# Mutating a minibinder against a Brevundimonas cold-shock protein

The site on this Brevundimonas cold-shock protein posed a mixed chemical problem. Its strands displayed phenylalanines and a methionine, with lysines and an arginine nearby, so a binder had to cover an oily surface while accommodating positive charge. All structures and binding outcomes here came from computation, and none was measured.

Target sequence: MDFDELVRIGWSPTLWKEEAAMPTGTLKFVSPDGRFGMISRDDKAPKVFVHINEARRAGLEDLPFGARFRFDVDADTETRPQAINLERL

Starting binder, a helical protein of 92 residues: GTEIFARLYREGKRELLAAPGDAREVRRVGRKYQGFLDFAFAEQMANLTDEIERNGGRREELEAKKREVTRAYYRASNAFSAVYRRVLAESQ

Predicted starting complex, target first:
Amino acid sequence: MDFDELVRIGWSPTLWKEEAAMPTGTLKFVSPDGRFGMISRDDKAPKVFVHINEARRAGLEDLPFGARFRFDVDADTETRPQAINLERL
Amino acid sequence: GTEIFARLYREGKRELLAAPGDAREVRRVGRKYQGFLDFAFAEQMANLTDEIERNGGRREELEAKKREVTRAYYRASNAFSAVYRRVLAESQ
Repeated sequence: MDFDELVRIGWSPTLWKEEAAMPTGTLKFVSPDGRFGMISRDDKAPKVFVHINEARRAGLEDLPFGARFRFDVDADTETRPQAINLERL
Repeated sequence: GTEIFARLYREGKRELLAAPGDAREVRRVGRKYQGFLDFAFAEQMANLTDEIERNGGRREELEAKKREVTRAYYRASNAFSAVYRRVLAESQ
């Protein structure tokens, strides 16, 4: 069973690509262990997953709930699109 | 809902058990399904957080749903991790 099949049985996000050059959003969930979270986008595109390693690359020590970011979306992953190149706003 | 977590566990377990004797494949399957579990958890929780912000009068109900999602995620994630560690040990 591939990724698209697994996504279909649990939920069905729609990908929007228009004006993705400068997406911004707000961190709306951080896992209890602080290792990952989910950014809600200002442009109302589907929410984007973010790993703590991306925050660390941006000079942060954690994923601060409610923080605002500019980011790019890396859709070239095996499992899920991910936020990369974070900039804290 | 929460059914996705048990489903991801069952599928991930099936793939792990199909790959005995190949630690590289076991690790790949482990990362794949833990990633699916983490993504599903984070998305459902973020959606519920947004819902609470829109519907403050339903906060108690929606917080209870967040607890249910959390329980379902950890039940599946803990069970998957146990199978993963056992299969990995048998593959080395």

Each round mutated the best design so far, called the parent, and was compared with it. Mutations always refer to the binder, and lay in its second helix unless noted.

## Round 1: A46L

The A46L variant was predicted to bind far less tightly than the parent. Binder A46 had rested against target M38 and K47. Leucine also reached target K28, but the pose shifted and binder E53 lost its salt bridge to that lysine, suggesting too little room for the larger side chain.

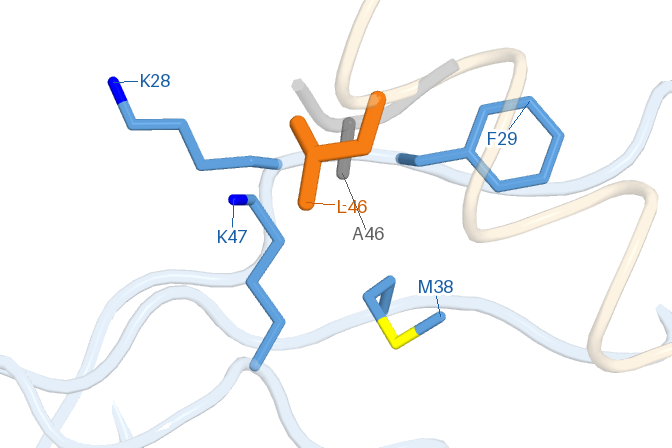
A46L near target K28, M38 and K47, with the old side chain gray, the new one orange and target residues blue. Each close-up shows one of several predicted models, with close polar atoms joined by dashes; the text follows the consensus of the predictions, so the two can differ.

## Round 2: F36H and F39Y

Together, F36H and F39Y favored binding in the prediction. Histidine kept the contact with target T79 but not L6, while tyrosine stayed against target M38, F49 and R80 but left W11. Both retained a ring while adding polarity, which may suit partly exposed positions, though the contacts did not explain the gain. The pair was carried forward.

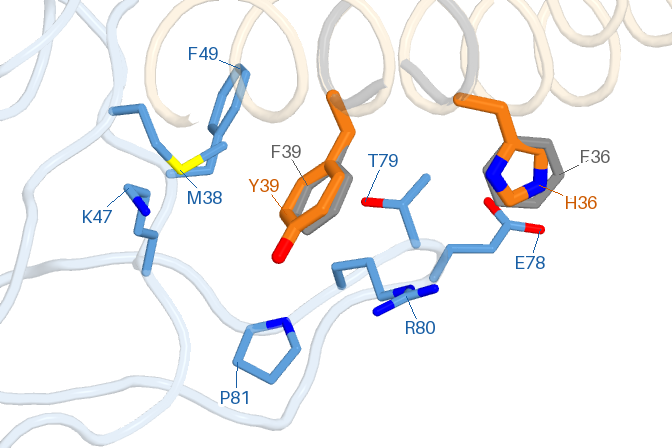
F36H and F39Y with target M38, F49, T79 and R80.

## Round 3: E53R

For E53R, predicted affinity was lower than the parent's. Binder E53 had formed a salt bridge with target K28. Arginine put a positive charge beside that lysine, probably turning attraction into repulsion.

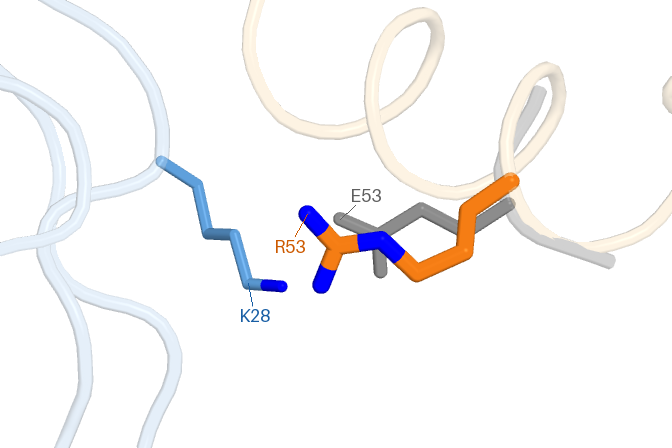
E53R beside target K28.

## Round 4: A42D and E43A

With A42D and E43A, expected affinity fell sharply. Binder A42 had nestled among target F29, F36, M38 and F49, whereas E43 only grazed M38. The variant had no reliable pose. Burying a carboxylate among hydrophobic groups was a plausible cause, though this round could not separate the mutations.

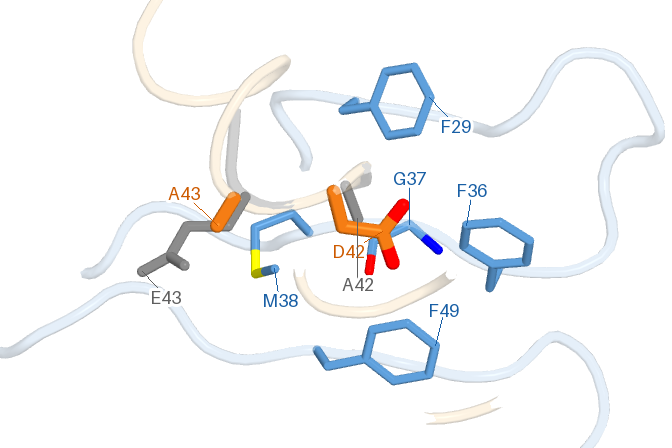
A42D and E43A overlaid on the parent's pose, with target F29, F36, M38 and F49.

## Round 5: D50E

The D50E complex was modelled as tighter than the parent's. Aspartate had paired with target K47. Glutamate kept that salt bridge, hydrogen-bonded to target S40 and lay against target K28, which binder A46 now also touched. The extra methylene apparently supplied useful reach at the same charge, and this variant became the parent.

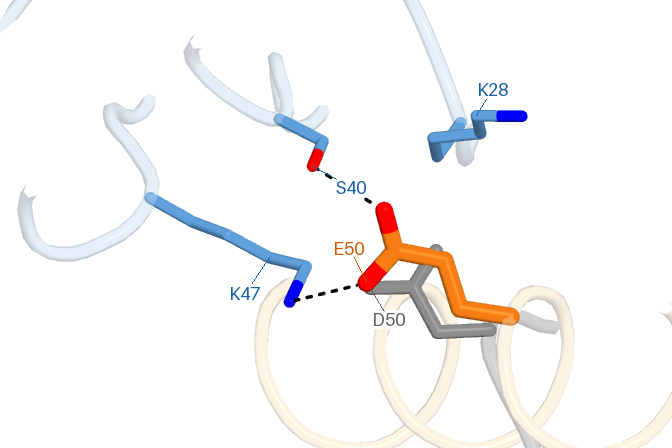
D50E with target K28, S40 and K47.

## Round 6: A42I

A42I strongly disfavored predicted binding. Alanine's fit against target F29, F36, M38 and F49 gave way to a complex that could not be placed reliably. Since isoleucine is hydrophobic too, its branched bulk was the likely problem.

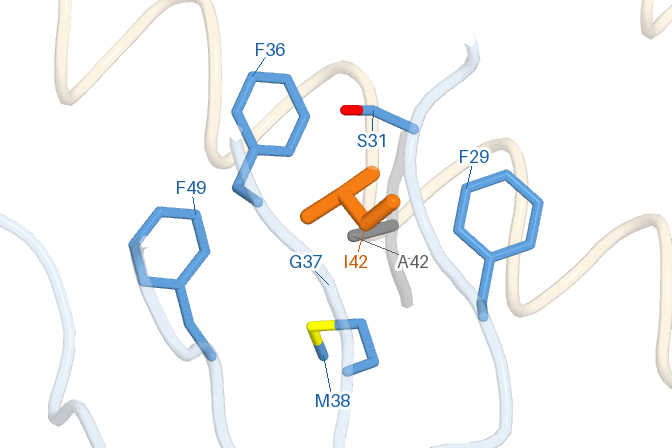
A42I among target F29, F36, M38 and F49.

## Round 7: Y39F and A46F

Computed affinity was much lower for Y39F with A46F. Binder F39 kept target F49 and R80 but lost M38, while F46 added target S40 to alanine's contacts. Despite new contacts elsewhere, binder A42 left target M38, T49 left target F65, and E50 left target K28. As in round 1, bulk at position 46 may have unseated the helix.

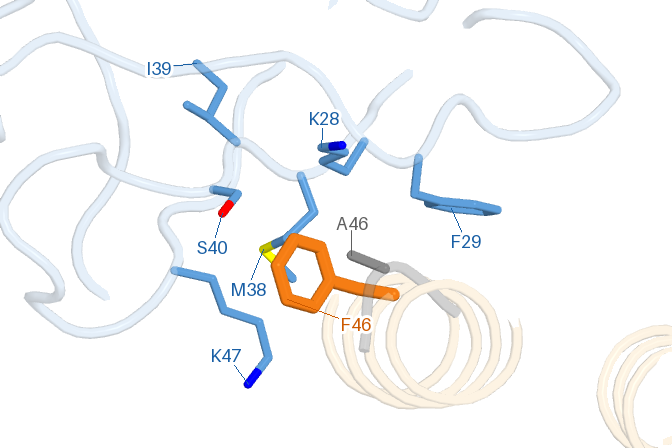
A46F with target K28, M38, S40 and K47.

## Round 8: E43V

On introducing E43V, predicted affinity fell. Valine packed against target M38, which glutamate had hardly reached, so the contacts did not account for the loss. Valine's poor helix propensity, or removing an acid near a basic surface, might have contributed.

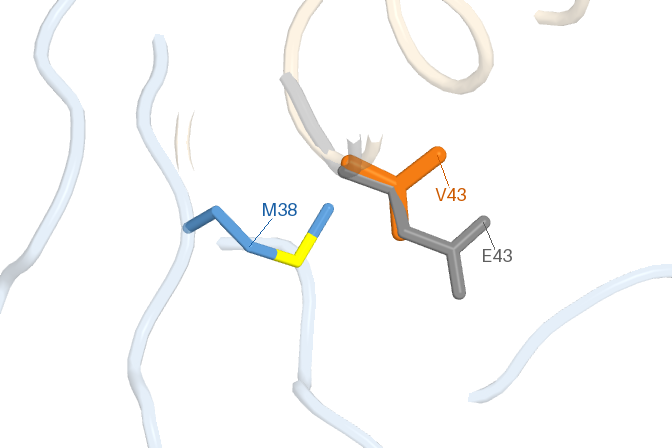
E43V beside target M38.

## Round 9: Y39M and A42Q

The variant carrying Y39M and A42Q was expected to bind far more weakly. No dependable pose remained. Methionine removed the ring that had met target M38, F49 and R80, and glutamine brought a larger, polar group to the target's phenylalanine cluster. Either could have been responsible.

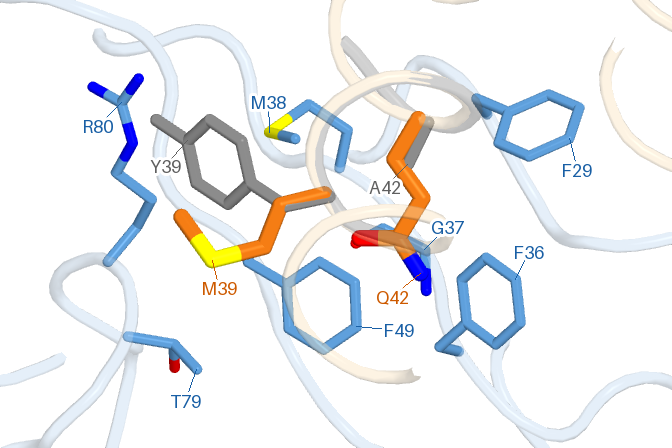
Y39M and A42Q overlaid on the parent's pose, with target F29, F36, M38, F49 and R80.

## Round 10: R28L

R28L had a roughly neutral influence on predicted binding. Binder R28 had formed a salt bridge with target E78. Leucine made no lasting contact, and binder H36 came away from target T79. These loop contacts therefore seemed to add little, perhaps because water competes for exposed charges. The parent was retained.

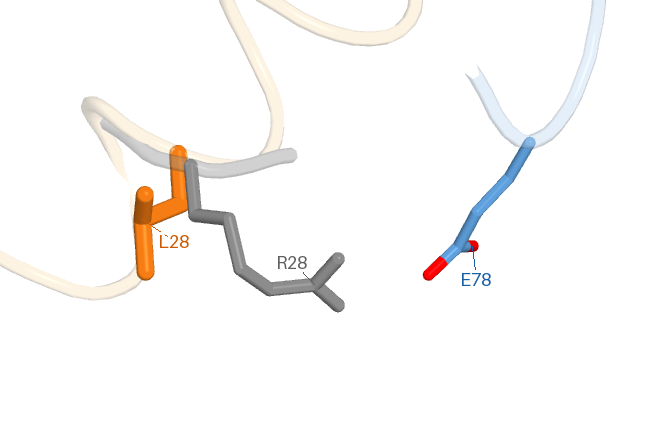
R28L near target E78.

## Round 11: D38W

For D38W, modelled affinity was far lower. Tryptophan touched target F36 and F49, just as aspartate had. Binder Y39 gained a hydrogen bond to the backbone of target K47, but binder A42 lost target F49 and H36 lost target T79. The large indole probably disturbed the neighboring packing.

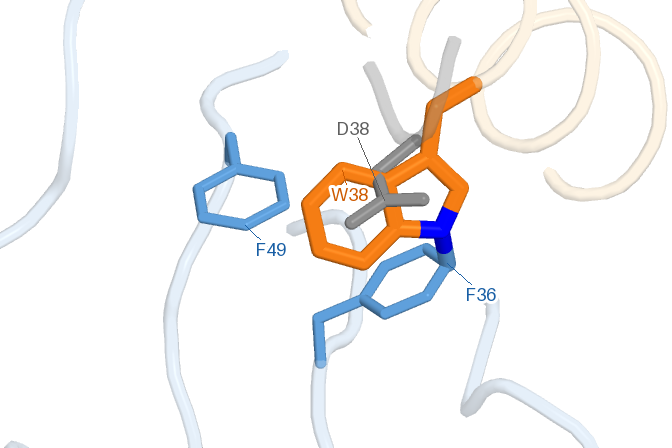
D38W against target F36 and F49.

## Round 12: Y39F and R85A

With Y39F and R85A, the latter in the third helix, predicted affinity held steady. Phenylalanine preserved tyrosine's contacts with target M38, F49 and R80, and neither residue at binder position 85 engaged the target consistently. The hydroxyl thus looked dispensable, making A46F the likelier cause of the loss in round 7. The parent stayed unchanged.

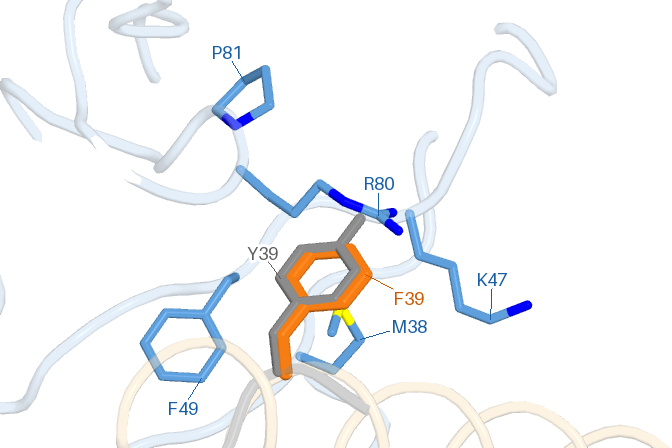
Y39F with target M38, F49 and R80.

## Round 13: F41P and Y74N

The complex with F41P and Y74N was predicted to be far weaker. Binder F41 had covered target F29, P32 and F36, and Y74, on the third helix, had also met P32. With both rings gone, the pose became uncertain. Proline could also have distorted the helix, but neither mutation was tested alone.

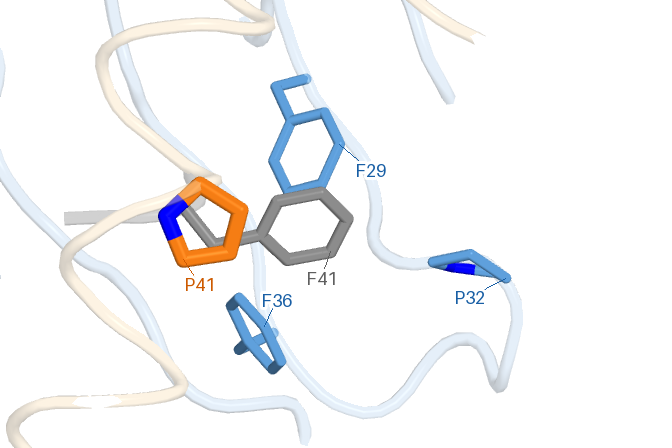
F41P with target F29, P32 and F36.

## Round 14: D38I and Y39K

D38I with Y39K heavily disfavored computed binding, and no trustworthy pose emerged. Isoleucine introduced branching where aspartate had met target F36 and F49. Lysine replaced a ring with a positive charge near target R80. Both were plausible liabilities, and their shares remained unknown.

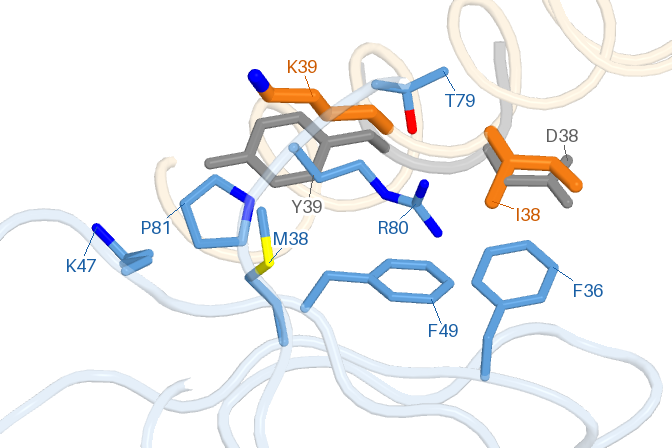
D38I and Y39K with target F36, M38, F49 and R80.

## Round 15: H36S and A46Y

Expected affinity was much lower for H36S with A46Y. Serine gave up histidine's contact with target T79. Tyrosine kept alanine's partners and hydrogen-bonded to target S40, yet binder T49 lost target F65, E50 lost target K28, and R28 lost target E78. The resemblance to round 7 pointed to crowding at position 46, without excluding a role for H36S.

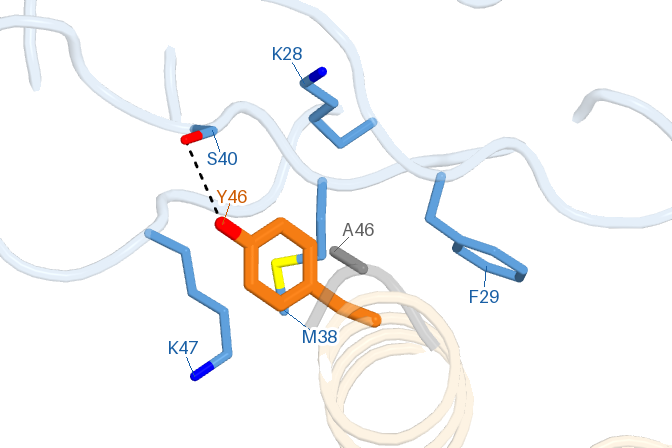
A46Y with target K28, M38, S40 and K47.

## Round 16: A42D

With A42D alone, predicted affinity dropped steeply. Alanine's packing on target F29, F36, M38 and F49 again gave way to an unresolved pose, so E43A was not needed for a loss like that of round 4. Alongside A42I, this suggested a space too tight for larger residues, with charge probably an added cost.

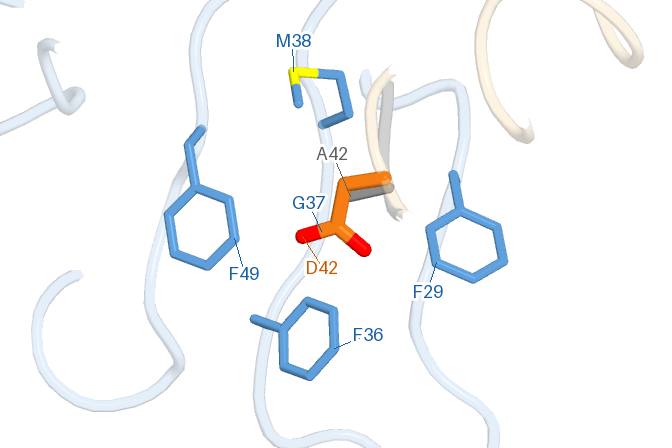
A42D overlaid on the parent's pose, with target F29, F36, M38 and F49.

## Round 17: Y39L and T49A

The Y39L and T49A variant was modelled as binding far less tightly. Leucine kept target F49 and R80 but traded M38 for T79, and alanine lost threonine's contact with target F65. Binder E50 lost target K28 and S40. New salt bridges, from binder D38 to target R35 and from binder E43 to target R80, apparently did not compensate. Neither mutation could be singled out.

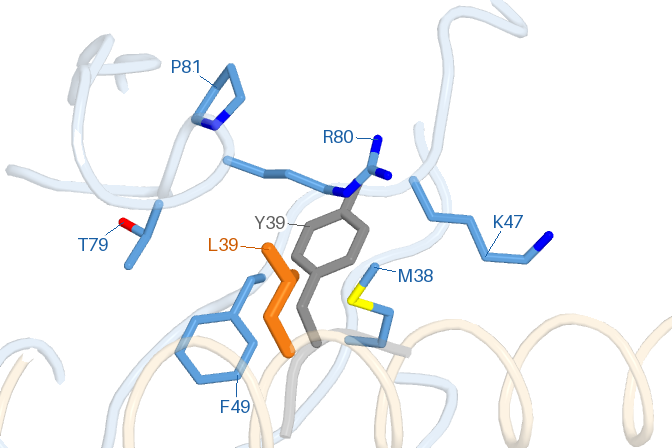
Y39L with target M38, F49, T79 and R80.

## What this target wants from a binder

The best design was the round 5 variant, carrying F36H, F39Y and D50E. It had a confidently modelled interface and was predicted to bind far better than the start.

Final sequence: GTEIFARLYREGKRELLAAPGDAREVRRVGRKYQGHLDYAFAEQMANLTEEIERNGGRREELEAKKREVTRAYYRASNAFSAVYRRVLAESQ

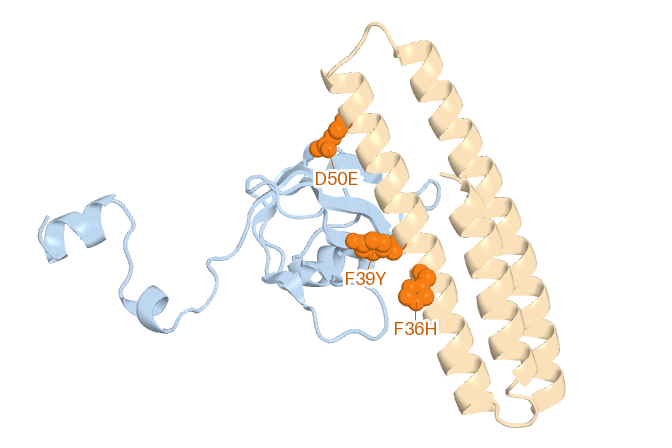
The final complex, with the target pale blue, the binder pale orange and the mutated side chains as orange spheres.

The predictions favored a helix lying close against target F29, F36, M38 and F49, with alanine at binder positions 42 and 46. Around these sat binder D38, F41, M45, T49 and Y74, and a ring at position 39, where tyrosine and phenylalanine appeared interchangeable. Support for the rings at 39, 41 and 74 came only from contacts and paired mutations.

Along the polar edge, the predictions favored binder E50 reaching target S40 and K47, and binder E53 pairing with target K28. Glutamate also did better than valine at binder position 43, whereas binder R28 seemed optional.

They disfavored larger residues at binder positions 42 and 46, tryptophan at 38, and positive charge facing target K28. Extra contacts from a bigger hydrophobic side chain were a poor guide to predicted affinity, as they often came at the expense of neighboring ones.